The target is a YdhG-like domain-containing protein from Mycoplasmatota.

Target sequence: MNDVDLFLTELTPEAAARLSAILAHMRANHPELRDGLYYGMPAWRIGKYDFIAFSFHAAHYTLHTLDFDFLETIRARHPKAKFGKGSYRIKYQDEPASAELPMILDDLVRRMPLR

Starting antibody Fv, with its heavy chain (HC) and light chain (LC) each numbered sequentially: VH: EVQLVESGGGLIQPGGSLRLSCVVSGFDLDFYLLSWIRQAPGKGLEWVSVINHSGKTYYADSVKGRFTISRDSSQNTLYLQMNSLRAEDTAVYYCARWDPLGDAWGQGTLVTVSS VL: DIQMTQSPSPLSASVGDRVTITCQASQDINDDLNWYQQKPGKAPKLLIHDADVLAAGVPSRFSGSGSGTDFTFTISSLQPEDIATYYCQQHKNLRPTFGGGTKVEIK

Predicted starting complex, target first:
Amino acid sequence: MNDVDLFLTELTPEAAARLSAILAHMRANHPELRDGLYYGMPAWRIGKYDFIAFSFHAAHYTLHTLDFDFLETIRARHPKAKFGKGSYRIKYQDEPASAELPMILDDLVRRMPLR
Amino acid sequence: EVQLVESGGGLIQPGGSLRLSCVVSGFDLDFYLLSWIRQAPGKGLEWVSVINHSGKTYYADSVKGRFTISRDSSQNTLYLQMNSLRAEDTAVYYCARWDPLGDAWGQGTLVTVSS
Amino acid sequence: DIQMTQSPSPLSASVGDRVTITCQASQDINDDLNWYQQKPGKAPKLLIHDADVLAAGVPSRFSGSGSGTDFTFTISSLQPEDIATYYCQQHKNLRPTFGGGTKVEIK
Repeated sequence: MNDVDLFLTELTPEAAARLSAILAHMRANHPELRDGLYYGMPAWRIGKYDFIAFSFHAAHYTLHTLDFDFLETIRARHPKAKFGKGSYRIKYQDEPASAELPMILDDLVRRMPLR
Repeated sequence: EVQLVESGGGLIQPGGSLRLSCVVSGFDLDFYLLSWIRQAPGKGLEWVSVINHSGKTYYADSVKGRFTISRDSSQNTLYLQMNSLRAEDTAVYYCARWDPLGDAWGQGTLVTVSS
Repeated sequence: DIQMTQSPSPLSASVGDRVTITCQASQDINDDLNWYQQKPGKAPKLLIHDADVLAAGVPSRFSGSGSGTDFTFTISSLQPEDIATYYCQQHKNLRPTFGGGTKVEIK
């Protein structure tokens, strides 16, 4: 059981379901990437300058990345969602947003070598 | 522009209580890991407390049970409640925000615990 | 907690010297180590994050290396403005302990 698997056991059922799905997708589709904790968040660090990370809150979870340009493309599709400079907030109740996440993760991973 | 400004330091007797404030601007507290770090006169840096993205708190053993970190996102303020103060708590207290592209620190507030 | 042992402390060197500071963690922290510079009366400034990545605006004479438990910070050619105390800090967990510091002076 790695650090992220232990982190998962401490989450609420809603958050645990979302992280479990993210872990399953990343481990199956991007096995070259190491999952671990980065500043206390489940994360995949890609090279020295990029990462994909998630934080979990009472009513939402948040995608963190340094790919700011890519986040702007998400903002165009989700103009009512809340964003920070490098973050995208997904409400647990927003099933379409969560269902889109595997494609978002694949796109983020594919973009990393080009940056 | 990202800024962190500490306040609330001063002279207090042993056994007393003091609350430090760190008012932030230029970012949303809920998206970042935040910390208090202290430095006794002529000494090195010592971490005091951390509050993570989800609001979970961590304390150095030397302050656990006496200090409480908290935040109020509506007021953009991080707090450190310090109770049962001791002479060895005398230090400059910094608040800091972690960012993988560079930390942001306040300039510190001095707490002196003396009879 | 993870203990961070930093050496030497203190250190005197001449302008132009290569300066090397080491930091050893009591357990494996992967590359989760930062280096800070602190000048008197100022807040610490991040120079290097995650063992070997220069922070924005940091001169290239500063570098870091290492992984696991043993880490090195180097100033390739010491300048007068580099007089400061240098700290390592691990961030493997949310109990981010610092090394004891290395005061660098120009002789």

Every structure and every statement about binding here comes from computation rather than measurement.

The first design combined HC L33->V and HC S54->R, and the modelled interaction became much weaker. In the parent, HC L33 rested against target Y39, while HC S54 hydrogen-bonded to the backbone of target F56. Valine has less reach than leucine, and arginine may be too bulky for a spot so near the target's backbone. The variant had no reliable placement, so neither idea could be checked.

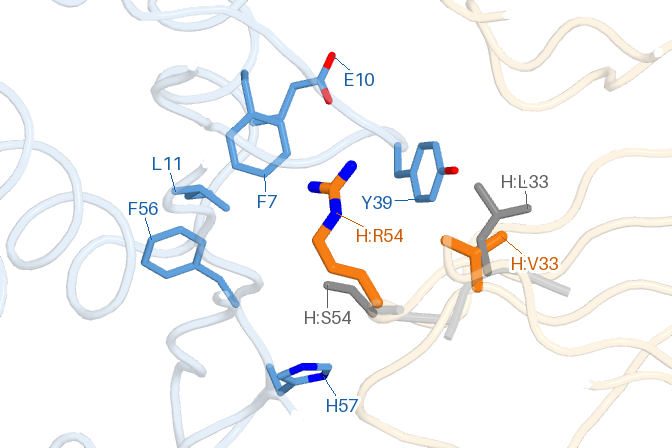
HC S54->R and HC L33->V near target Y39, F56 and H57, with old side chains in gray, new ones in orange and target residues in blue. Each close-up shows one of several predicted models, with close polar atoms joined by dashes; the description keeps to bonds found in a majority of the models.

HC P100->L with LC D52->N also weakened the modelled interaction sharply. The proline in CDR-H3 had lain against target F51, and the aspartate had formed a salt bridge with target K48. These replacements gave up a rigid ring and a complementary charge. Either could have mattered, but the model found no convincing way to dock the design.

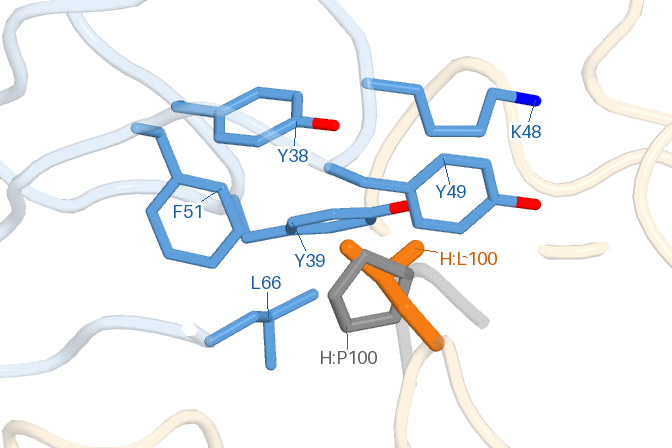
HC P100->L with target Y38, Y39 and F51.

Next came HC L33->F, HC S54->G and LC D50->Y, which left the modelled interaction far weaker. The parent's LC D50 both touched and hydrogen-bonded to target Y38. Large rings there and at HC 33 may have crowded the target's two tyrosines, while glycine removed the hydroxyl that bonded to target F56. The binding geometry was too uncertain to say more.

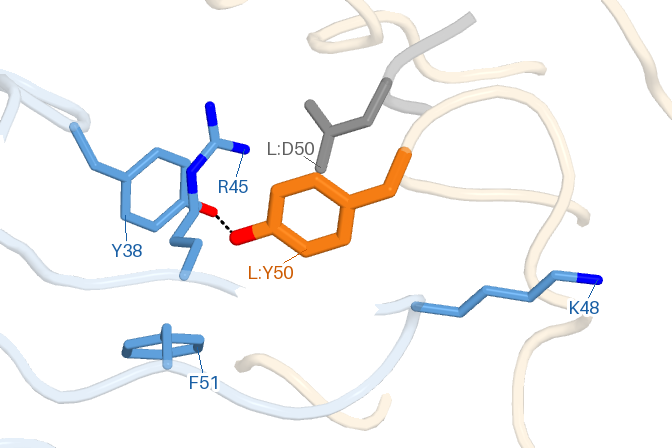
LC D50->Y beside target Y38, R45 and K48.

Pairing LC N34->D with LC H91->F produced a much weaker modelled interaction. LC H91 had nestled against target Y38 and Y39, and LC N34 only grazed Y39. Placing a charge beside that aromatic patch could be costly, although without a trustworthy pose the two replacements could not be told apart.

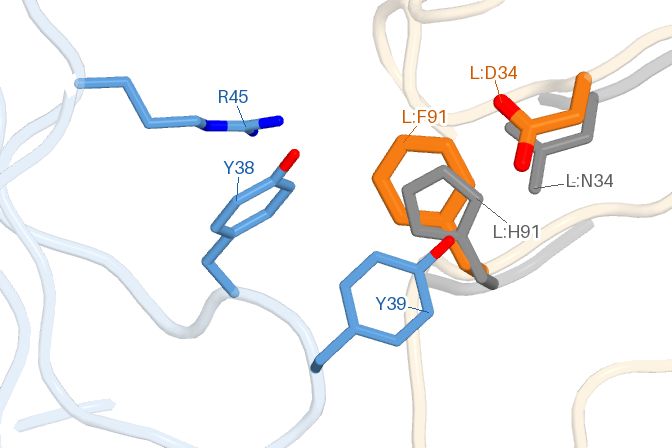
LC H91->F and LC N34->D, overlaid on the parent's pose, near target Y38 and Y39.

With HC S54->N, HC P100->I and LC H91->V, the modelled interaction was weaker. All three positions had contacted the target, at F56, F51 and the Y38/Y39 pair respectively. Branched aliphatic side chains may have been poor substitutes for the two rings, but again no dependable complex emerged.

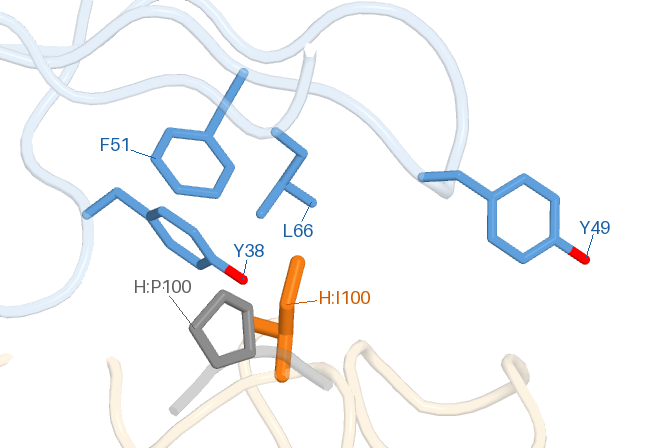
HC P100->I, overlaid on the parent's pose, near target Y38, F51 and L66.

HC D30->N and LC D32->R together made the modelled interaction much weaker. HC D30 had only brushed target H57 and R89, whereas LC D32 made a salt bridge with target R45. Turning that attraction into repulsion is a plausible explanation, though the variant's position on the target was unresolved.

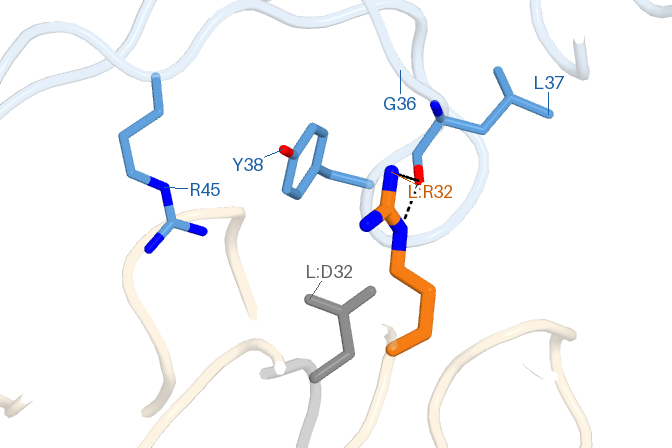
LC D32->R near target Y38 and R45.

The modelled interaction weakened greatly with LC D31->S, LC D50->E and LC K92->L. Serine could not keep LC D31's salt bridge with target R45, and the longer glutamate may have disturbed the hydrogen bond to target Y38. LC K92 had had no lasting partner. This design could not be placed with confidence either.

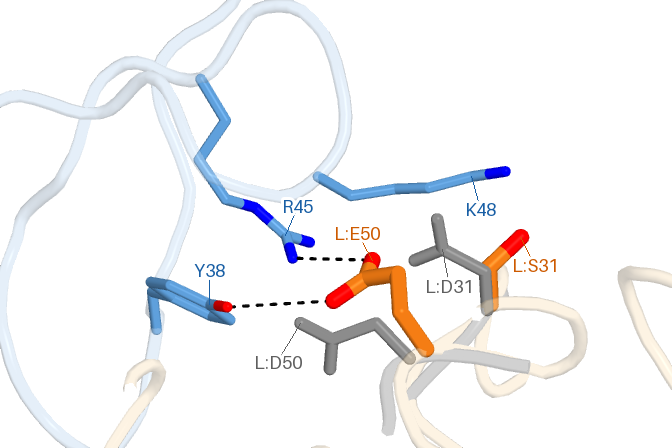
LC D50->E and LC D31->S with target Y38, R45 and K48.

HC W98->N, LC N30->R and LC H91->F made the modelled interaction much stronger, and this design became the parent. The tryptophan had touched target Y38 and Y39 and hydrogen-bonded to Y39; asparagine kept only a packing contact with Y39. LC F91 lay against both tyrosines, as histidine had. LC R30 gained a hydrogen bond to the backbone of target L37, despite approaching the like-charged target R45. Elsewhere, HC F31 picked up target H57 and H60, and HC Y58 bonded to target E10. Removing the bulky tryptophan may have let the chains settle differently, but no single replacement can take the credit.

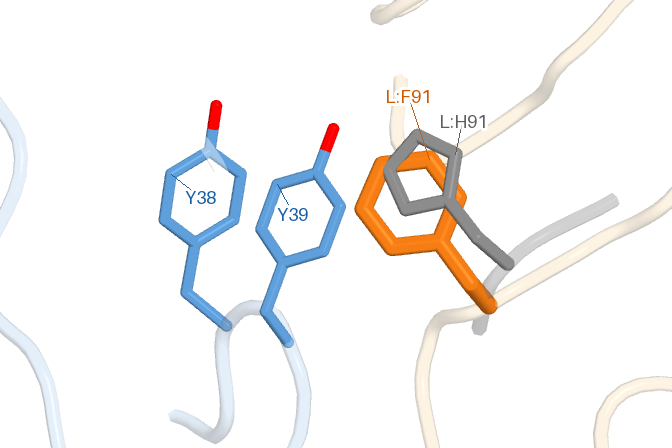
LC H91->F beside target Y38 and Y39.

The following design introduced HC S54->D, LC D32->V and the reversion LC F91->H. The modelled interaction grew stronger, and all three were carried forward. The local contacts did little to explain this: HC D54 lost the serine's hydrogen bonds to target F56, LC V32 gave up the salt bridge with target R45, and LC H91 touched the same tyrosines as before. One possible contribution came from nearby HC N52, which now met target G40 and hydrogen-bonded to its backbone.

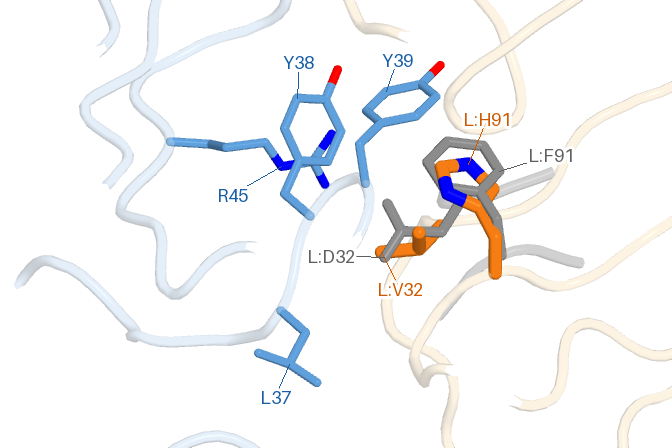
LC F91->H and LC D32->V near target Y38, Y39 and R45.

On this new parent, HC D54->T, LC D28->S and LC D31->N gave a far weaker modelled interaction. LC D28 and LC D31 had formed salt bridges with target R34 and R45 respectively, while HC D54 made only glancing contacts. Removing three negative charges, two of them paired with arginines, probably hurt, though there was no reliable pose to inspect.

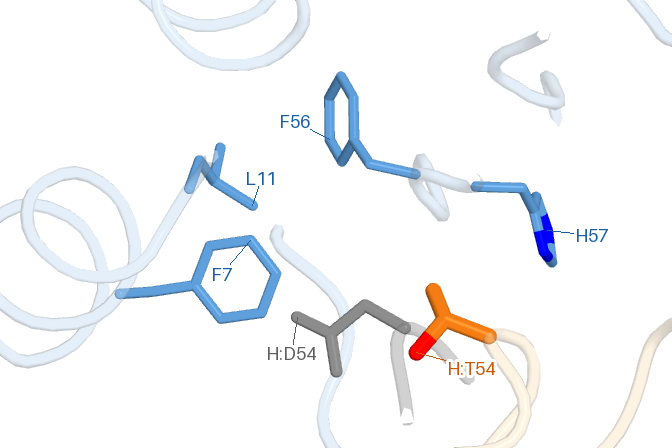
HC D54->T near target F7, L11 and F56.

HC H53->I, HC P100->Y and LC K92->R weakened the modelled interaction substantially. HC I53 kept the contacts with target M41 and S55, and LC R92 kept a salt bridge that the lysine now made with target D3. HC Y100 reached farther than proline, hydrogen-bonding to target H64 and the backbone of G86. However, both HC 100 and LC H91 lost touch with target Y38, and HC L101 left target L66. The tyrosine's new bonds may have come at the expense of the surrounding fit.

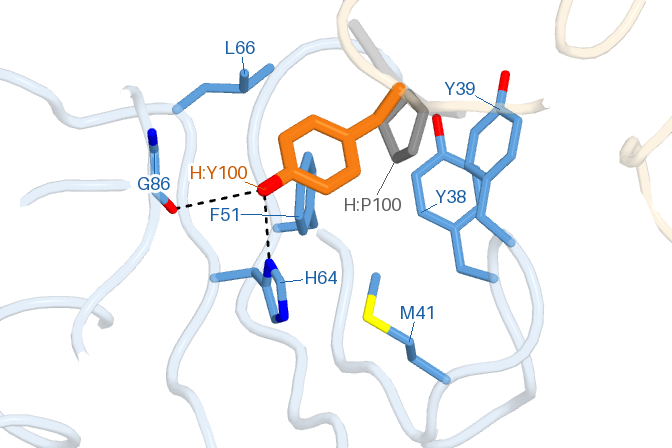
HC P100->Y among target Y38, Y39, F51, H64, L66 and G86.

A weaker modelled interaction followed HC D30->N, HC D99->F and LC D28->R. Little changed at HC 30. HC F99 added packing against target Y38, Y39 and M41, but HC N98 lost Y39 and HC H53 moved from M41 to other partners, suggesting that the new ring displaced its neighbours. LC R28 also forfeited the salt bridge with target R34.

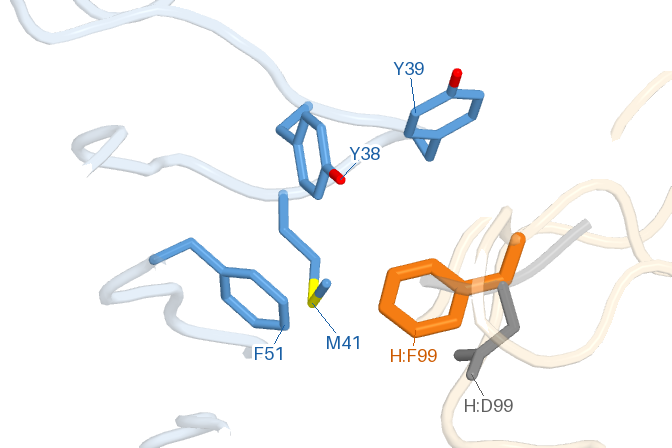
HC D99->F with target Y38, Y39 and M41.

After HC K56->H, HC Y58->N and HC D99->V, the modelled interaction was weaker. The lysine had touched target E10 and the tyrosine had hydrogen-bonded to it; neither shorter replacement found a steady partner. HC V99, like the aspartate, only skimmed target Y39. The binder shifted and HC L33 lost its contact with Y39, perhaps because E10 no longer held CDR-H2 in place.

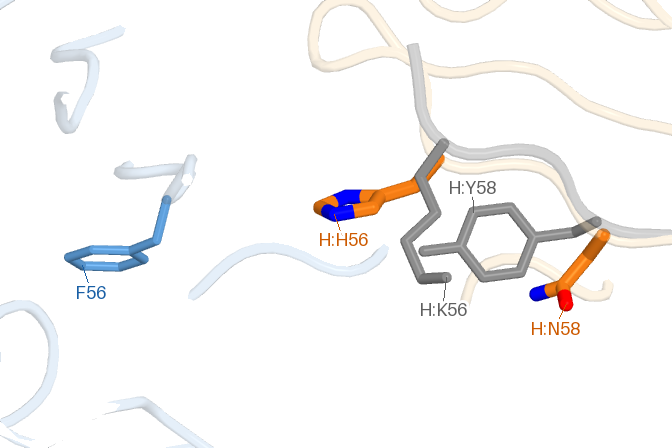
HC K56->H and HC Y58->N near target F56, with the parent overlaid on the new pose.

Combining HC D30->E, HC D54->S and LC H91->F made the modelled interaction much weaker. HC 30 stayed peripheral. Serine recovered its hydrogen bond to the backbone of target F56, and LC N34 gained one to target Y39. Against that, LC F91 no longer touched target Y38, and HC N52 lost its hold on target G40. Those losses may have outweighed the gains.

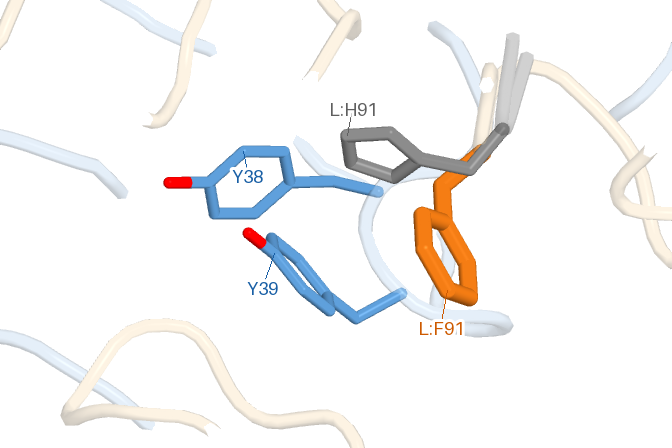
LC H91->F next to target Y38 and Y39.

HC H53->F with HC D54->S likewise left the modelled interaction far weaker. Phenylalanine retained target M41 and S55 and added H57, while serine hardly touched target F56. Once again, HC N52 let go of target G40. Since the serine was common to both designs, aspartate may have helped position this loop despite its own sparse contacts.

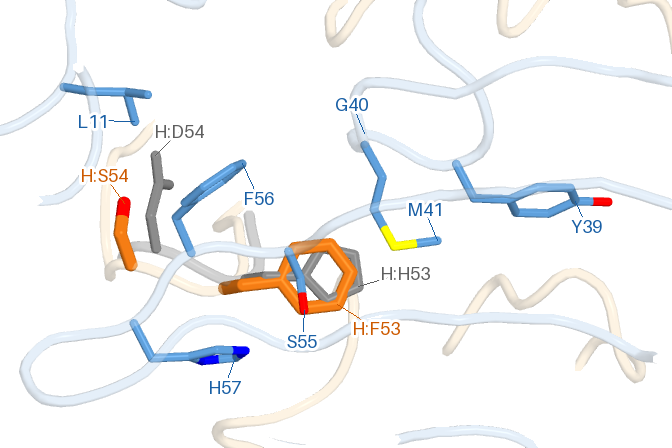
HC H53->F and HC D54->S near target M41, S55, F56 and H57.

With LC R30->N and LC H91->F, the modelled interaction became stronger, making this the new parent. Restoring asparagine gave up the bond to the backbone of target L37 but also removed a positive charge near target R34. LC F91 lost target Y38, yet packed against Y39 and formed a backbone-to-backbone hydrogen bond with it. The binder shifted, bringing HC F31 to target F83 and G84 and HC H53 to target H64, while HC N52 lost its bond to G40. Relief of repulsion may have helped, since phenylalanine at LC 91 had appeared in both stronger and weaker designs.

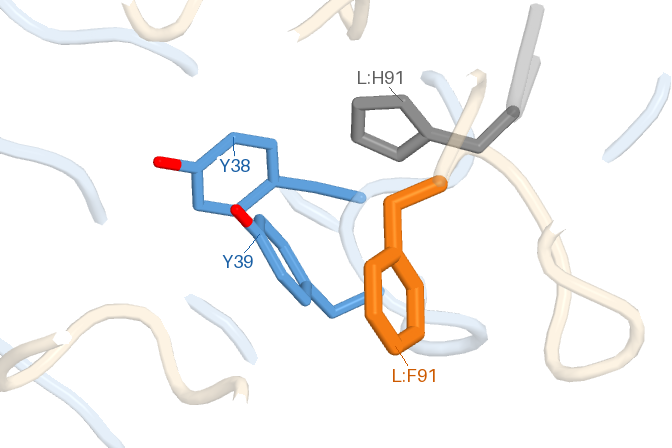
LC H91->F alongside target Y38 and Y39.

HC D54->S, HC D103->I and LC V32->A made the modelled interaction much weaker. In the parent's shifted pose, HC D54 lay along target S55, F56 and H57, hydrogen-bonding to S55 and the backbone of F56. Serine kept only a faint contact with F56. Alanine lost the valine's packing against target Y38 and Y39, and HC I103 offered little in return. Hydrogen bonds from LC N34 and LC F91 to target Y39 also disappeared, so the smaller side chains probably loosened two parts of the interface at once.

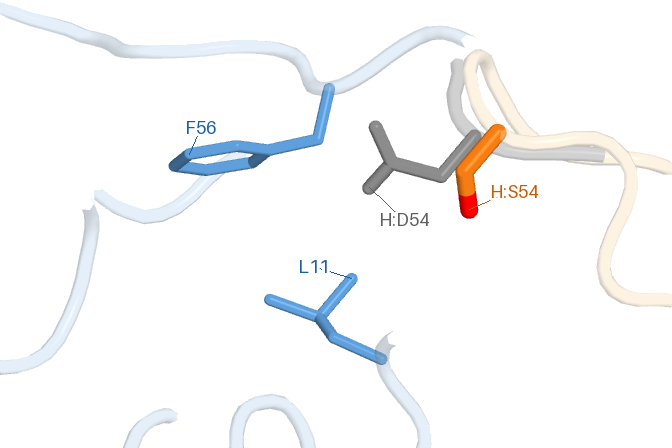
HC D54->S near target L11 and F56, with the parent overlaid on the new pose.

The best design overall was therefore the one produced by LC R30->N and LC H91->F. It differed from the start by HC S54->D, HC W98->N, LC D32->V and LC H91->F, and it had a confidently modelled interface and a much stronger predicted interaction.

Its sequence: VH: EVQLVESGGGLIQPGGSLRLSCVVSGFDLDFYLLSWIRQAPGKGLEWVSVINHDGKTYYADSVKGRFTISRDSSQNTLYLQMNSLRAEDTAVYYCARNDPLGDAWGQGTLVTVSS VL: DIQMTQSPSPLSASVGDRVTITCQASQDINDVLNWYQQKPGKAPKLLIHDADVLAAGVPSRFSGSGSGTDFTFTISSLQPEDIATYYCQQFKNLRPTFGGGTKVEIK

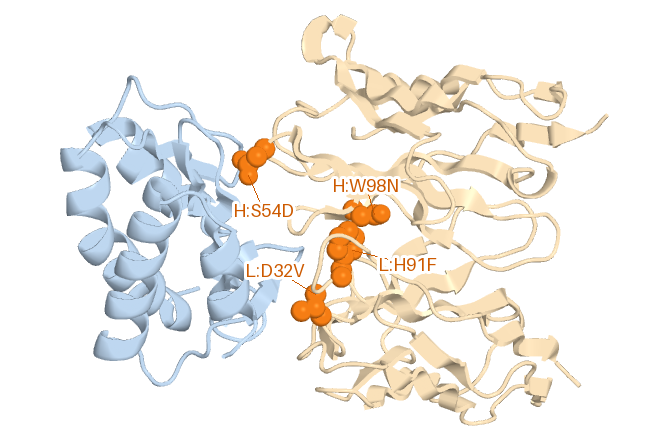
The whole final complex, with the target in pale blue, the binder in pale orange and side chains that differ from the start as orange spheres.

The predictions favor a binder that closely surrounds target Y38 and Y39. Nonpolar side chains at HC L33, HC P100, LC V32, LC F91 and LC L94 supplied the packing, with hydrogen bonds from LC N34 and LC D50. Histidine also served at LC 91, and the small asparagine at HC 98 accompanied a large predicted gain. Farther out, HC F31 covered target F83, G84 and R89, HC H53 met target M41 and H64, and HC L101 met target L66 and F68.

They also favor complementary charges: aspartates at LC 31, 50 and 52 facing target R45 and K48, and lysine at LC 92 facing target D3. At HC 54, aspartate beside target S55 to H57 looked preferable, as every design that removed it had a much weaker predicted interaction.

The predictions argue against positive charges in CDR-L1 facing the target's arginines, against replacing HC P100, and against adding bulk to CDR-H3 merely to gain contacts. Because the replacements always came in groups, these preferences are inferences about positions that work together.